# Mutating a nanobody against an RNA polymerase sigma subunit

The target, from the RNA polymerase sigma subunit of Kibdelosporangium aridum: MSLGDIVVSTIKPVVVRYCRARIGRQDGSFAVADLVAKETLHAVLRSLTAEREPLLAITYRMAVKNVAKELKGEPGCADAALNVSVLPDGEREVLILRAMCGLTAEQTAEAIGSTPADVRMAQHRALEKLRKSSQLDGRVTRFGHGATMETLSERC

The starting nanobody: QVQLQESGGGLVQAGGSLRLSCAASGGTLVFSRVGWFRQAPGKEREFVAASNWNGGGTYYADSVRGRFTISRDNAKNTVYLEMNSLKPEDTAVYYCAAKLLLTADYSRPSAYNFWGQGTQVTVSS

Predicted structure:
């Protein structure tokens, strides 16, 4: 089994989930996000012989670059159910990597160049901000009525 | 293609020292962790030591703590195991192993993606 085959099988789920979380659906489909994920896998493979850093750090850097190129500086149309737009960029990234991509705190720290302690703290802060935001909205609207979720998703 | 090659094994008297080397090629430094395992005749392969690429984390089996030191030289793409105060029970084939993603499971052989061929260490009384 080649290094390329092992690398792809290892990172493909993470890359696909990251791109989908950042880009979201366009016209009801993840086709754009999945294309960016495919481009990201190719970019990682091209850099393997030249890179001297852990695989997840390379992977994250390429994914961020290709997502940014696709978004052209605009906020993504991430699934409205996540509501991550209320988070600082750093907390948003940690939450995506931990909750959406399924990385451990150790893996996330390796990807973003941080420590596991700081990753756990950032995730805690992100979740508390989302919980407080949901509770404030819940006082005005309720889940299951659709109005709040529809209003939040109108940006996409 | 990733290749790991151990060297530095041999025969040494009890109380002596050896340094094992593990040279990596074909995908160097994409690893998140490199580890050393050993297997004595008739026994299961057991964890010896591991080192994380980032964060400087190192881990040792209790049987070698204080006697063995794992280190790496990133310029040479090489990981070392310094073995001091060697005992006859350290006699084994020593394997270098590498993994692509960090997990909490640093001591199970199944957590490692790539393996070297092994080098024999024999410690005589």
């Amino acid at each position: 089994m080649s290094l390329g085959d092992i690398v792809v099988s290892t990172i493909k789920p993470v890359v696909v989930r990251y791109c989908r979380a950042r880009i979201g659906r366009q016209d009801g489909s993840f086709a754009v996000a999945d294309l960016v994920a495919k481009e990201t896998l190719h970019a990682v493979l091209r850099s393997l012989t030249a890179e001297r850093e852990p695989l997840l750090a390379i992977t994250y850097r390429m994914a961020v670059k290709n997502v940014a190129k696709e978004l052209k500086g605009e906020p993504g149309c991430a699934d409205a159910a996540l509501n991550v737009s209320v988070l600082p960029d750093g907390e948003r990234e940690v939450l995506i990597l931990r909750a959406m991509c399924g990385l451990t705190a150790e893996q996330t720290a390796e990807a973003i160049g941080s420590t596991p302690a700081d990753v756990r703290m950032a995730q805690h802060r992100a979740l508390e901000k989302l919980r407080k935001s949901s509770q404030l909205d819940g006082r005005v609207t309720r889940f299951g009525h659709g109005a709040t979720m529809e209003t939040l998703s109108e940006r996409c | 293609q990733v290749q790991l090659q151990e060297s530095g094994g041999g025969l040494v008297q009890a109380g002596g020292s050896l340094r094992l080397s593990c040279a990596a090629s074909g995908g160097t430094l994409v690893f998140s962790r490199v580890g050393w395992f050993r297997q004595a005749p008739g026994k299961e392969r057991e964890f010896v030591a591991a080192s994380n690429w980032n964060g400087g984390g190192t881990y040792y089996a209790d049987s070698v703590r204080g006697r063995f030191t794992i280190s790496r030289d990133n310029a040479k793409n090489t990981v070392y195991l310094e073995m001091n105060s060697l005992k006859p029970e350290d006699t084994a084939v020593y394997y270098c192993a590498a993994k692509l993603l960090l997990t909490a499971d640093y001591s199970r052989p199944s957590a490692y993606n790539f393996w070297g061929q092994g080098t024999q260490v024999t410690v005589s009384s």

The target site comprises helical residues L3, I6, V7, T10, L48, T49, A50, L55, L56, E106, Q107 and E110, plus a loop from E51 to P54. All structures and binding effects here are computed, not measured. Each round mutates the working design, the best nanobody so far, numbered sequentially along its chain.

## G27M

Binder G27, in CDR1, has no steady target contact. Does G27M raise, lower or preserve predicted binding?

It lowers it sharply, and no reliable pose emerges. Contacts do not explain this; the loop may need glycine's flexibility or small size.

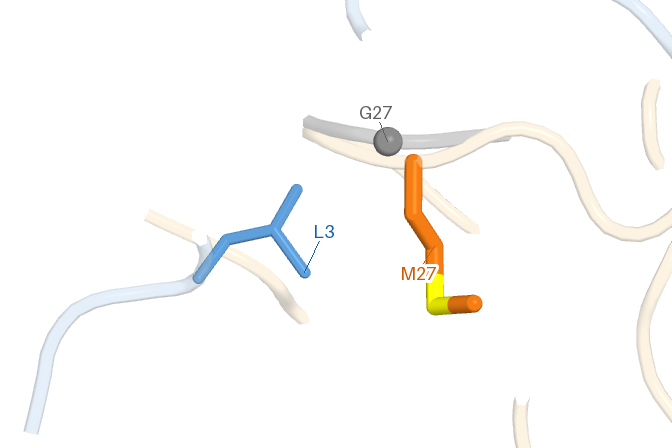
G27M laid onto the earlier pose near target L3, with the old side chain gray, the new orange and target residues blue. These views use one predicted model apiece and draw its polar contacts as dashes; only those that persist from model to model count as bonds in the text.

## L102D

In CDR3, L102 packs against target E106 and E110, and its backbone hydrogen-bonds to Q107. Is L102D a neutral change?

No, it is predicted to be detrimental, and the pose becomes uncertain. Aspartate probably loses the packing while setting a negative charge beside two glutamates.

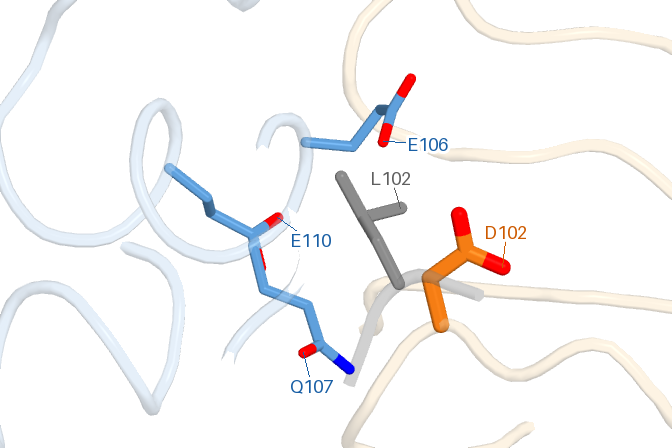
L102D with target E106, Q107 and E110.

## T103S

T103, in CDR3, only grazes target Q107. T103S would impair recognition: true?

Not true; predicted recognition holds about steady. Serine makes no lasting contact, suggesting that threonine's light touch matters little. The working design keeps T103.

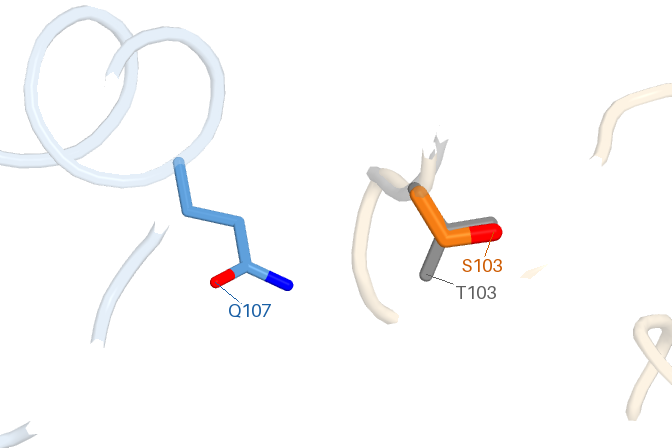
T103S with target Q107.

## L29G

L29, in CDR1, brushes target R52, E53 and P54. Would L29G leave binding unaffected?

Yes, essentially, in the model. Glycine skims target E51 through P54, while binder W53 gains packing on R52 and E53. Leucine apparently contributes little, or the new packing compensates. L29G is not kept.

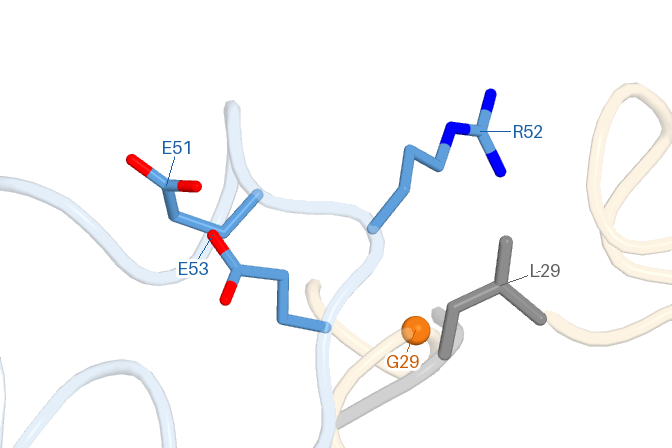
L29G with target E51, R52 and E53.

## V30T+S32N+L102T

In CDR1, V30 shares a backbone hydrogen bond with target L55, and S32 hydrogen-bonds to target E110. Binder L102 lies against target E106 and E110 and bonds to Q107. How should V30T+S32N+L102T rank against the working design?

Far below it in predicted binding, with no dependable pose. Three contact positions change together, so none can be singled out.

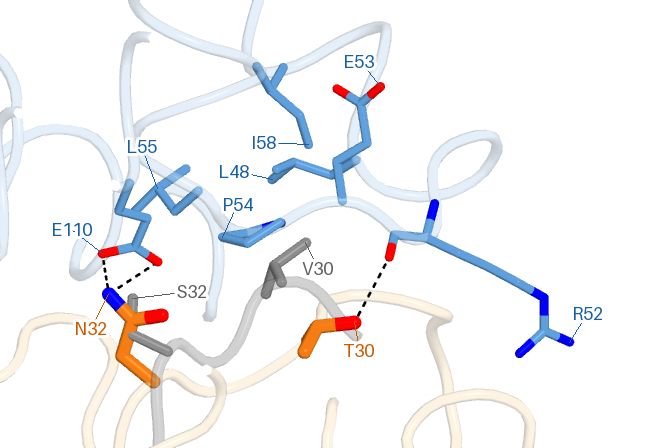
V30T and S32N with target L48, R52, E53, P54, L55, I58 and E110.

## L29I

Binder L29 still makes only glancing contact with target R52, E53 and P54. Does L29I raise, lower or preserve predicted binding?

It raises it, and L29I enters the working design. Isoleucine packs against target L3. Its branching, closer to the backbone, may direct it toward a hydrophobic partner that leucine misses.

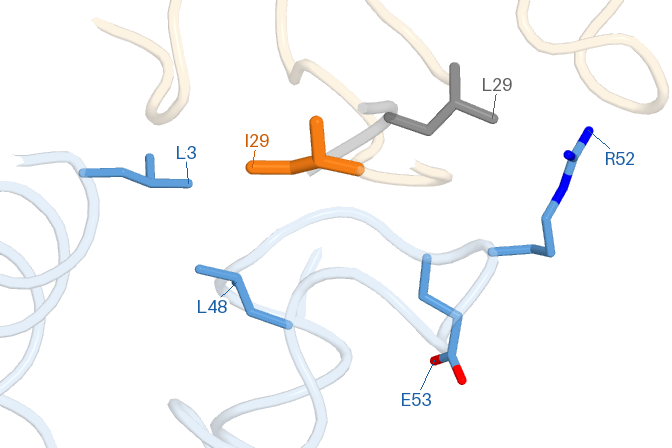
L29I with target L3, L48, R52 and E53.

## L100W

L100, in CDR3, rests against target L55. Is L100W neutral for binding?

No, the model finds it highly detrimental and cannot place the nanobody with confidence. Tryptophan is also hydrophobic, but its rigid double ring is probably too bulky here.

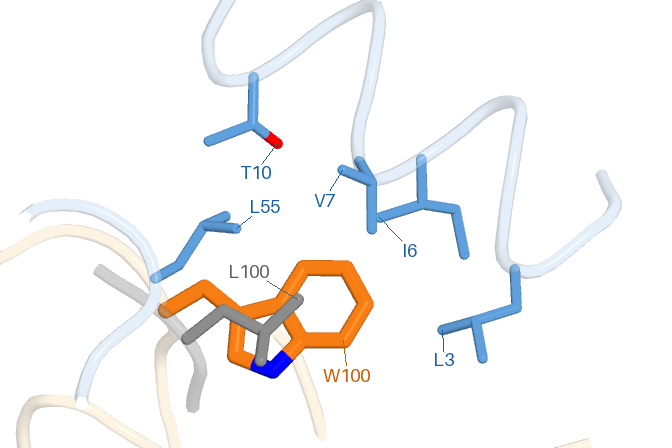
L100W with target L3, I6, V7, T10 and L55.

## K99V

K99, at the base of CDR3, has no stable contact with the target. K99V would impair recognition: true?

Not true; predicted recognition improves, and K99V is carried forward. Valine makes no steady contact either, but binder L101 gains packing on target Q107. The benefit is presumably indirect, perhaps through the shape of CDR3.

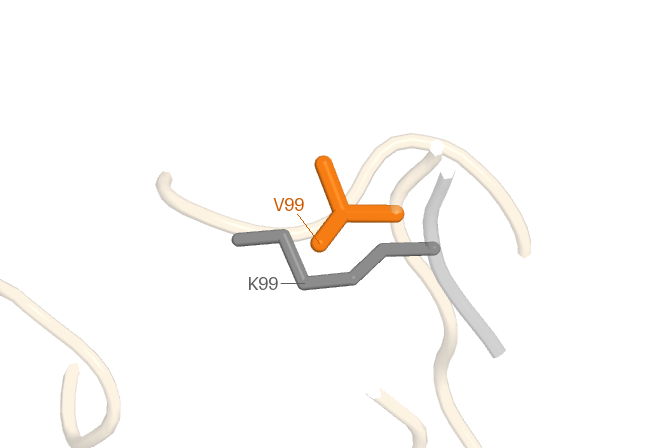
K99V, with no target residue close enough to draw.

## S32P+L101A+F114I

Binder S32 hydrogen-bonds to target E110. In CDR3, L101 packs against target T10, L56 and Q107, and F114 against L3 and I6. Would S32P+L101A+F114I leave binding unaffected?

No, predicted binding drops steeply. Proline touches E110 without the hydrogen bond, alanine retains only L56, and isoleucine hardly reaches L3 and I6. Binder I29 also loses target L3. New contacts, from binder V30 to target E53 and binder L100 to target I6 and V7, apparently cannot compensate. Each mutation's share is unknown.

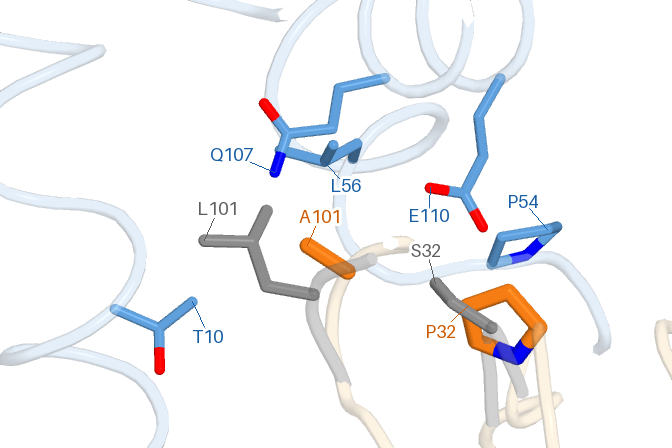
L101A and S32P with target T10, P54, L56, Q107 and E110.

## A104S

A104, in CDR3, makes no steady target contact. Where should A104S rank against the working design?

About level in predicted binding. Serine also stays off the target, so its hydroxyl seems to add little. The working design is unchanged.

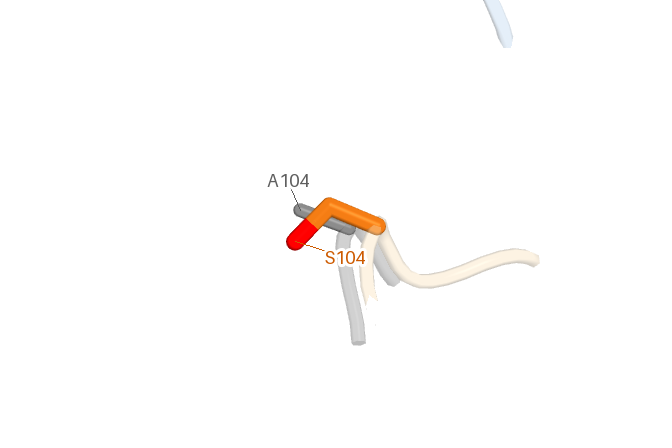
A104S, with no target residue close enough to draw.

## W53D+L101F+L102H

W53, in CDR2, packs against target P54. Binder L101 meets target T10, L56 and Q107, while L102 packs on E106 and bonds to Q107. Does W53D+L101F+L102H raise, lower or preserve predicted binding?

It lowers it greatly, leaving no trustworthy pose. Trading a ring for a charge could cost packing, and two new rings could crowd CDR3's contacts, but these effects cannot be separated.

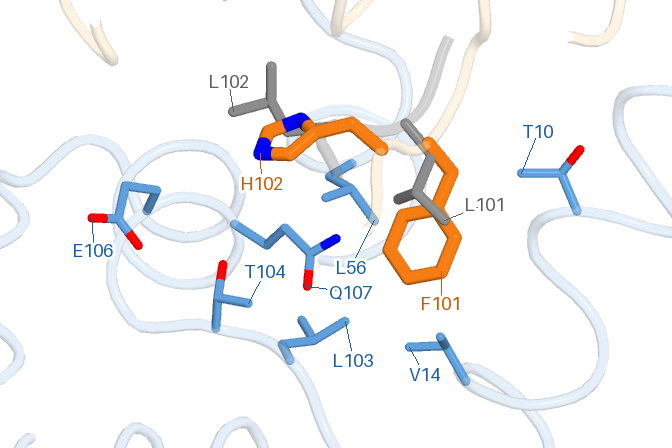
L101F and L102H with target T10, V14, L56, L103, T104, E106 and Q107.

## I29K

Binder I29 nestles against target L3 and L48. Is I29K a neutral change?

No, it is predicted to be detrimental. Lysine only brushes target L48, E53, L55 and I58, and binder T28 loses its hydrogen bond to the backbone of target T49. Like leucine and glycine earlier, lysine misses L3, which may explain isoleucine's advantage.

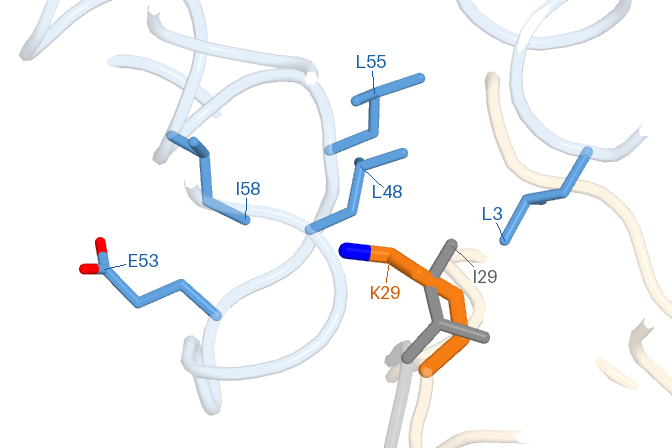
I29K with target L3, L48, E53, L55 and I58.

## S32G

Binder S32 hydrogen-bonds to target E110. S32G would impair recognition: true?

True, predicted recognition suffers badly. Glycine scarcely touches E110, and binder L101 loses its packing on target Q107. Binder T28 gains a bond to the target L48 backbone, and L100 gains packing on target V7. The loss despite these gains suggests that serine's hydroxyl is an important anchor.

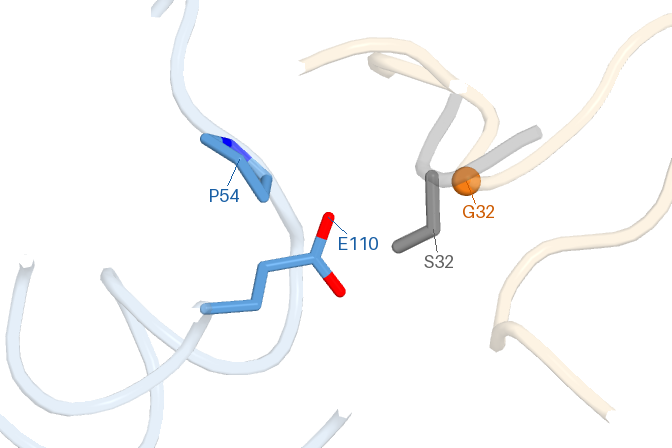
S32G with target P54 and E110.

## V30Y+L101P+F114H

Binder V30 now lies against target R52, E53 and P54. L101 meets target T10, L56 and Q107, and F114 covers L3 and I6. Would V30Y+L101P+F114H leave binding unaffected?

No, predicted binding falls heavily, with no convincing pose. Tyrosine's bulk, proline's backbone constraint and histidine's polarity could each contribute.

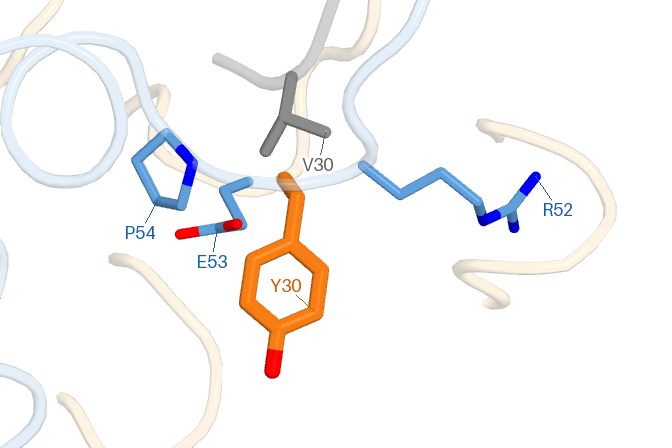
V30Y laid onto the earlier pose, with target R52, E53 and P54.

## V30S+W53S+R108K

Binder V30 packs along target R52 to P54, and binder W53 against P54. R108, in CDR3, has no steady contact. How should V30S+W53S+R108K rank against the working design?

Far below it in predicted binding, and the pose is unresolved. The two serines plausibly strip packing from the target loop, though R108K cannot be excluded as a cause.

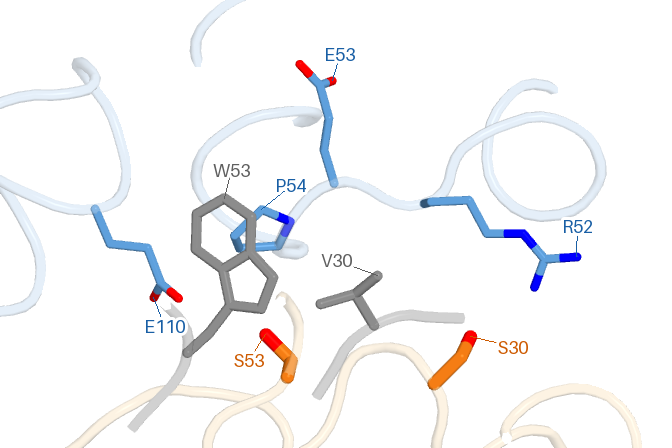
V30S and W53S with target R52, E53, P54 and E110.

## A104S+A111V+N113G

A104, A111 and N113, all in CDR3, lack steady target contacts. Does A104S+A111V+N113G raise, lower or preserve predicted binding?

It raises it, and all three join the working design. None gains a steady contact, and binder L101 even loses its packing on target Q107, so contacts do not explain the improvement. Since A104S alone was neutral, the gain probably involves one or both of the others, perhaps by reshaping the loop.

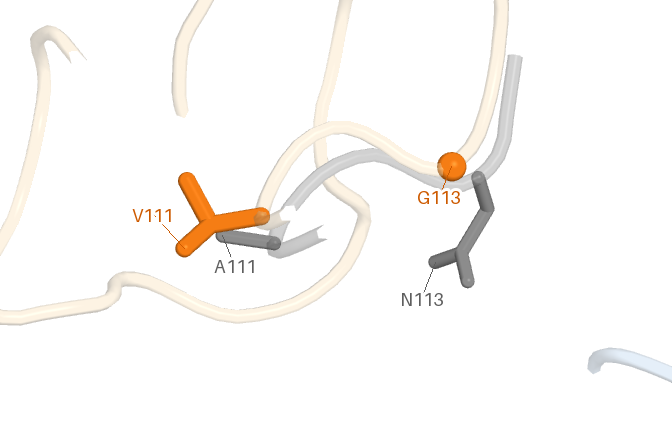
N113G and A111V, with no target residue close enough to draw.

## G57S

G57, in CDR2, has no lasting target contact. Is G57S neutral for binding?

Yes, roughly neutral in the model. Serine also makes no steady contact, and the position seems to tolerate a small side chain. G57 stays.

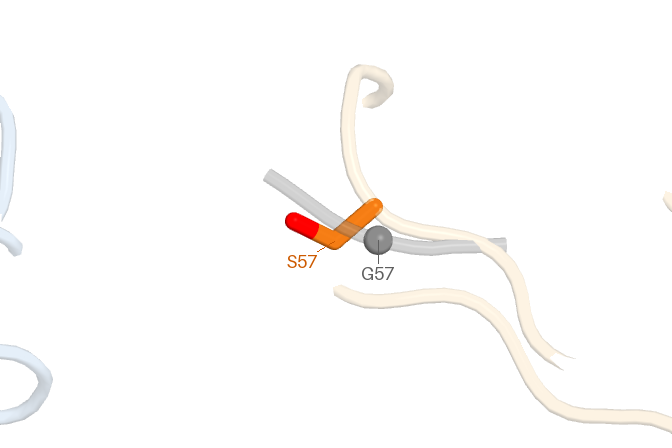
G57S, with no target residue close enough to draw.

## What does this target want from a binder?

The best design carries L29I+K99V+A104S+A111V+N113G. Its predicted binding is far better than the starting nanobody's, and its interface is modelled with confidence.

Its sequence is: QVQLQESGGGLVQAGGSLRLSCAASGGTIVFSRVGWFRQAPGKEREFVAASNWNGGGTYYADSVRGRFTISRDNAKNTVYLEMNSLKPEDTAVYYCAAVLLLTSDYSRPSVYGFWGQGTQVTVSS

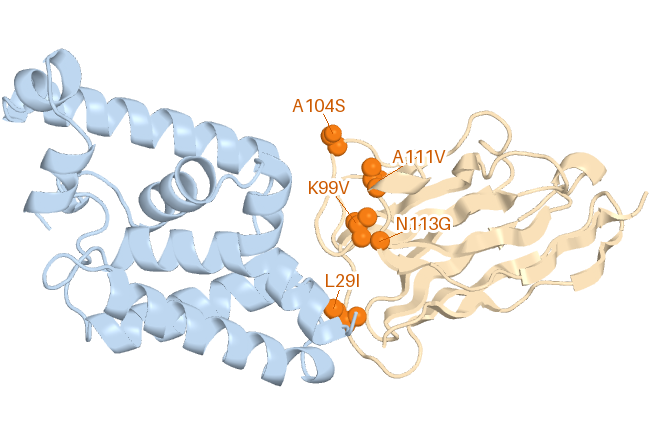
The final complex, with the target pale blue, the binder pale orange and the side chains that differ from the start as orange spheres.

The predictions favor hydrophobic packing supported by hydrogen bonds. Binder V2, I29 and F114 gather around target L3, with F114 also reaching I6. Binder L100 meets target L55, L101 meets T10 and L56, and V30 and W53 cover the target loop from R52 to P54. On the acidic side, binder S32 bonds to target E110, while L102 packs against E106 and E110 and bonds to Q107 through its backbone. Binder T28 adds a bond to the backbone of target T49.

Single mutations give the clearest guidance: the predictions favor glycine at binder position 27, isoleucine at 29, serine's hydroxyl at 32, and leucine at 100 and 102. They disfavor methionine at 27, lysine at 29, glycine at 32, tryptophan at 100 and an acid at 102. V30, W53, L101 and F114 look worth keeping, though they change only in combinations, and every variant replacing several contact residues is predicted to bind far worse. CDR3 positions away from the target offer room for predicted gains, as with valine at 99 and the joint change at 104, 111 and 113.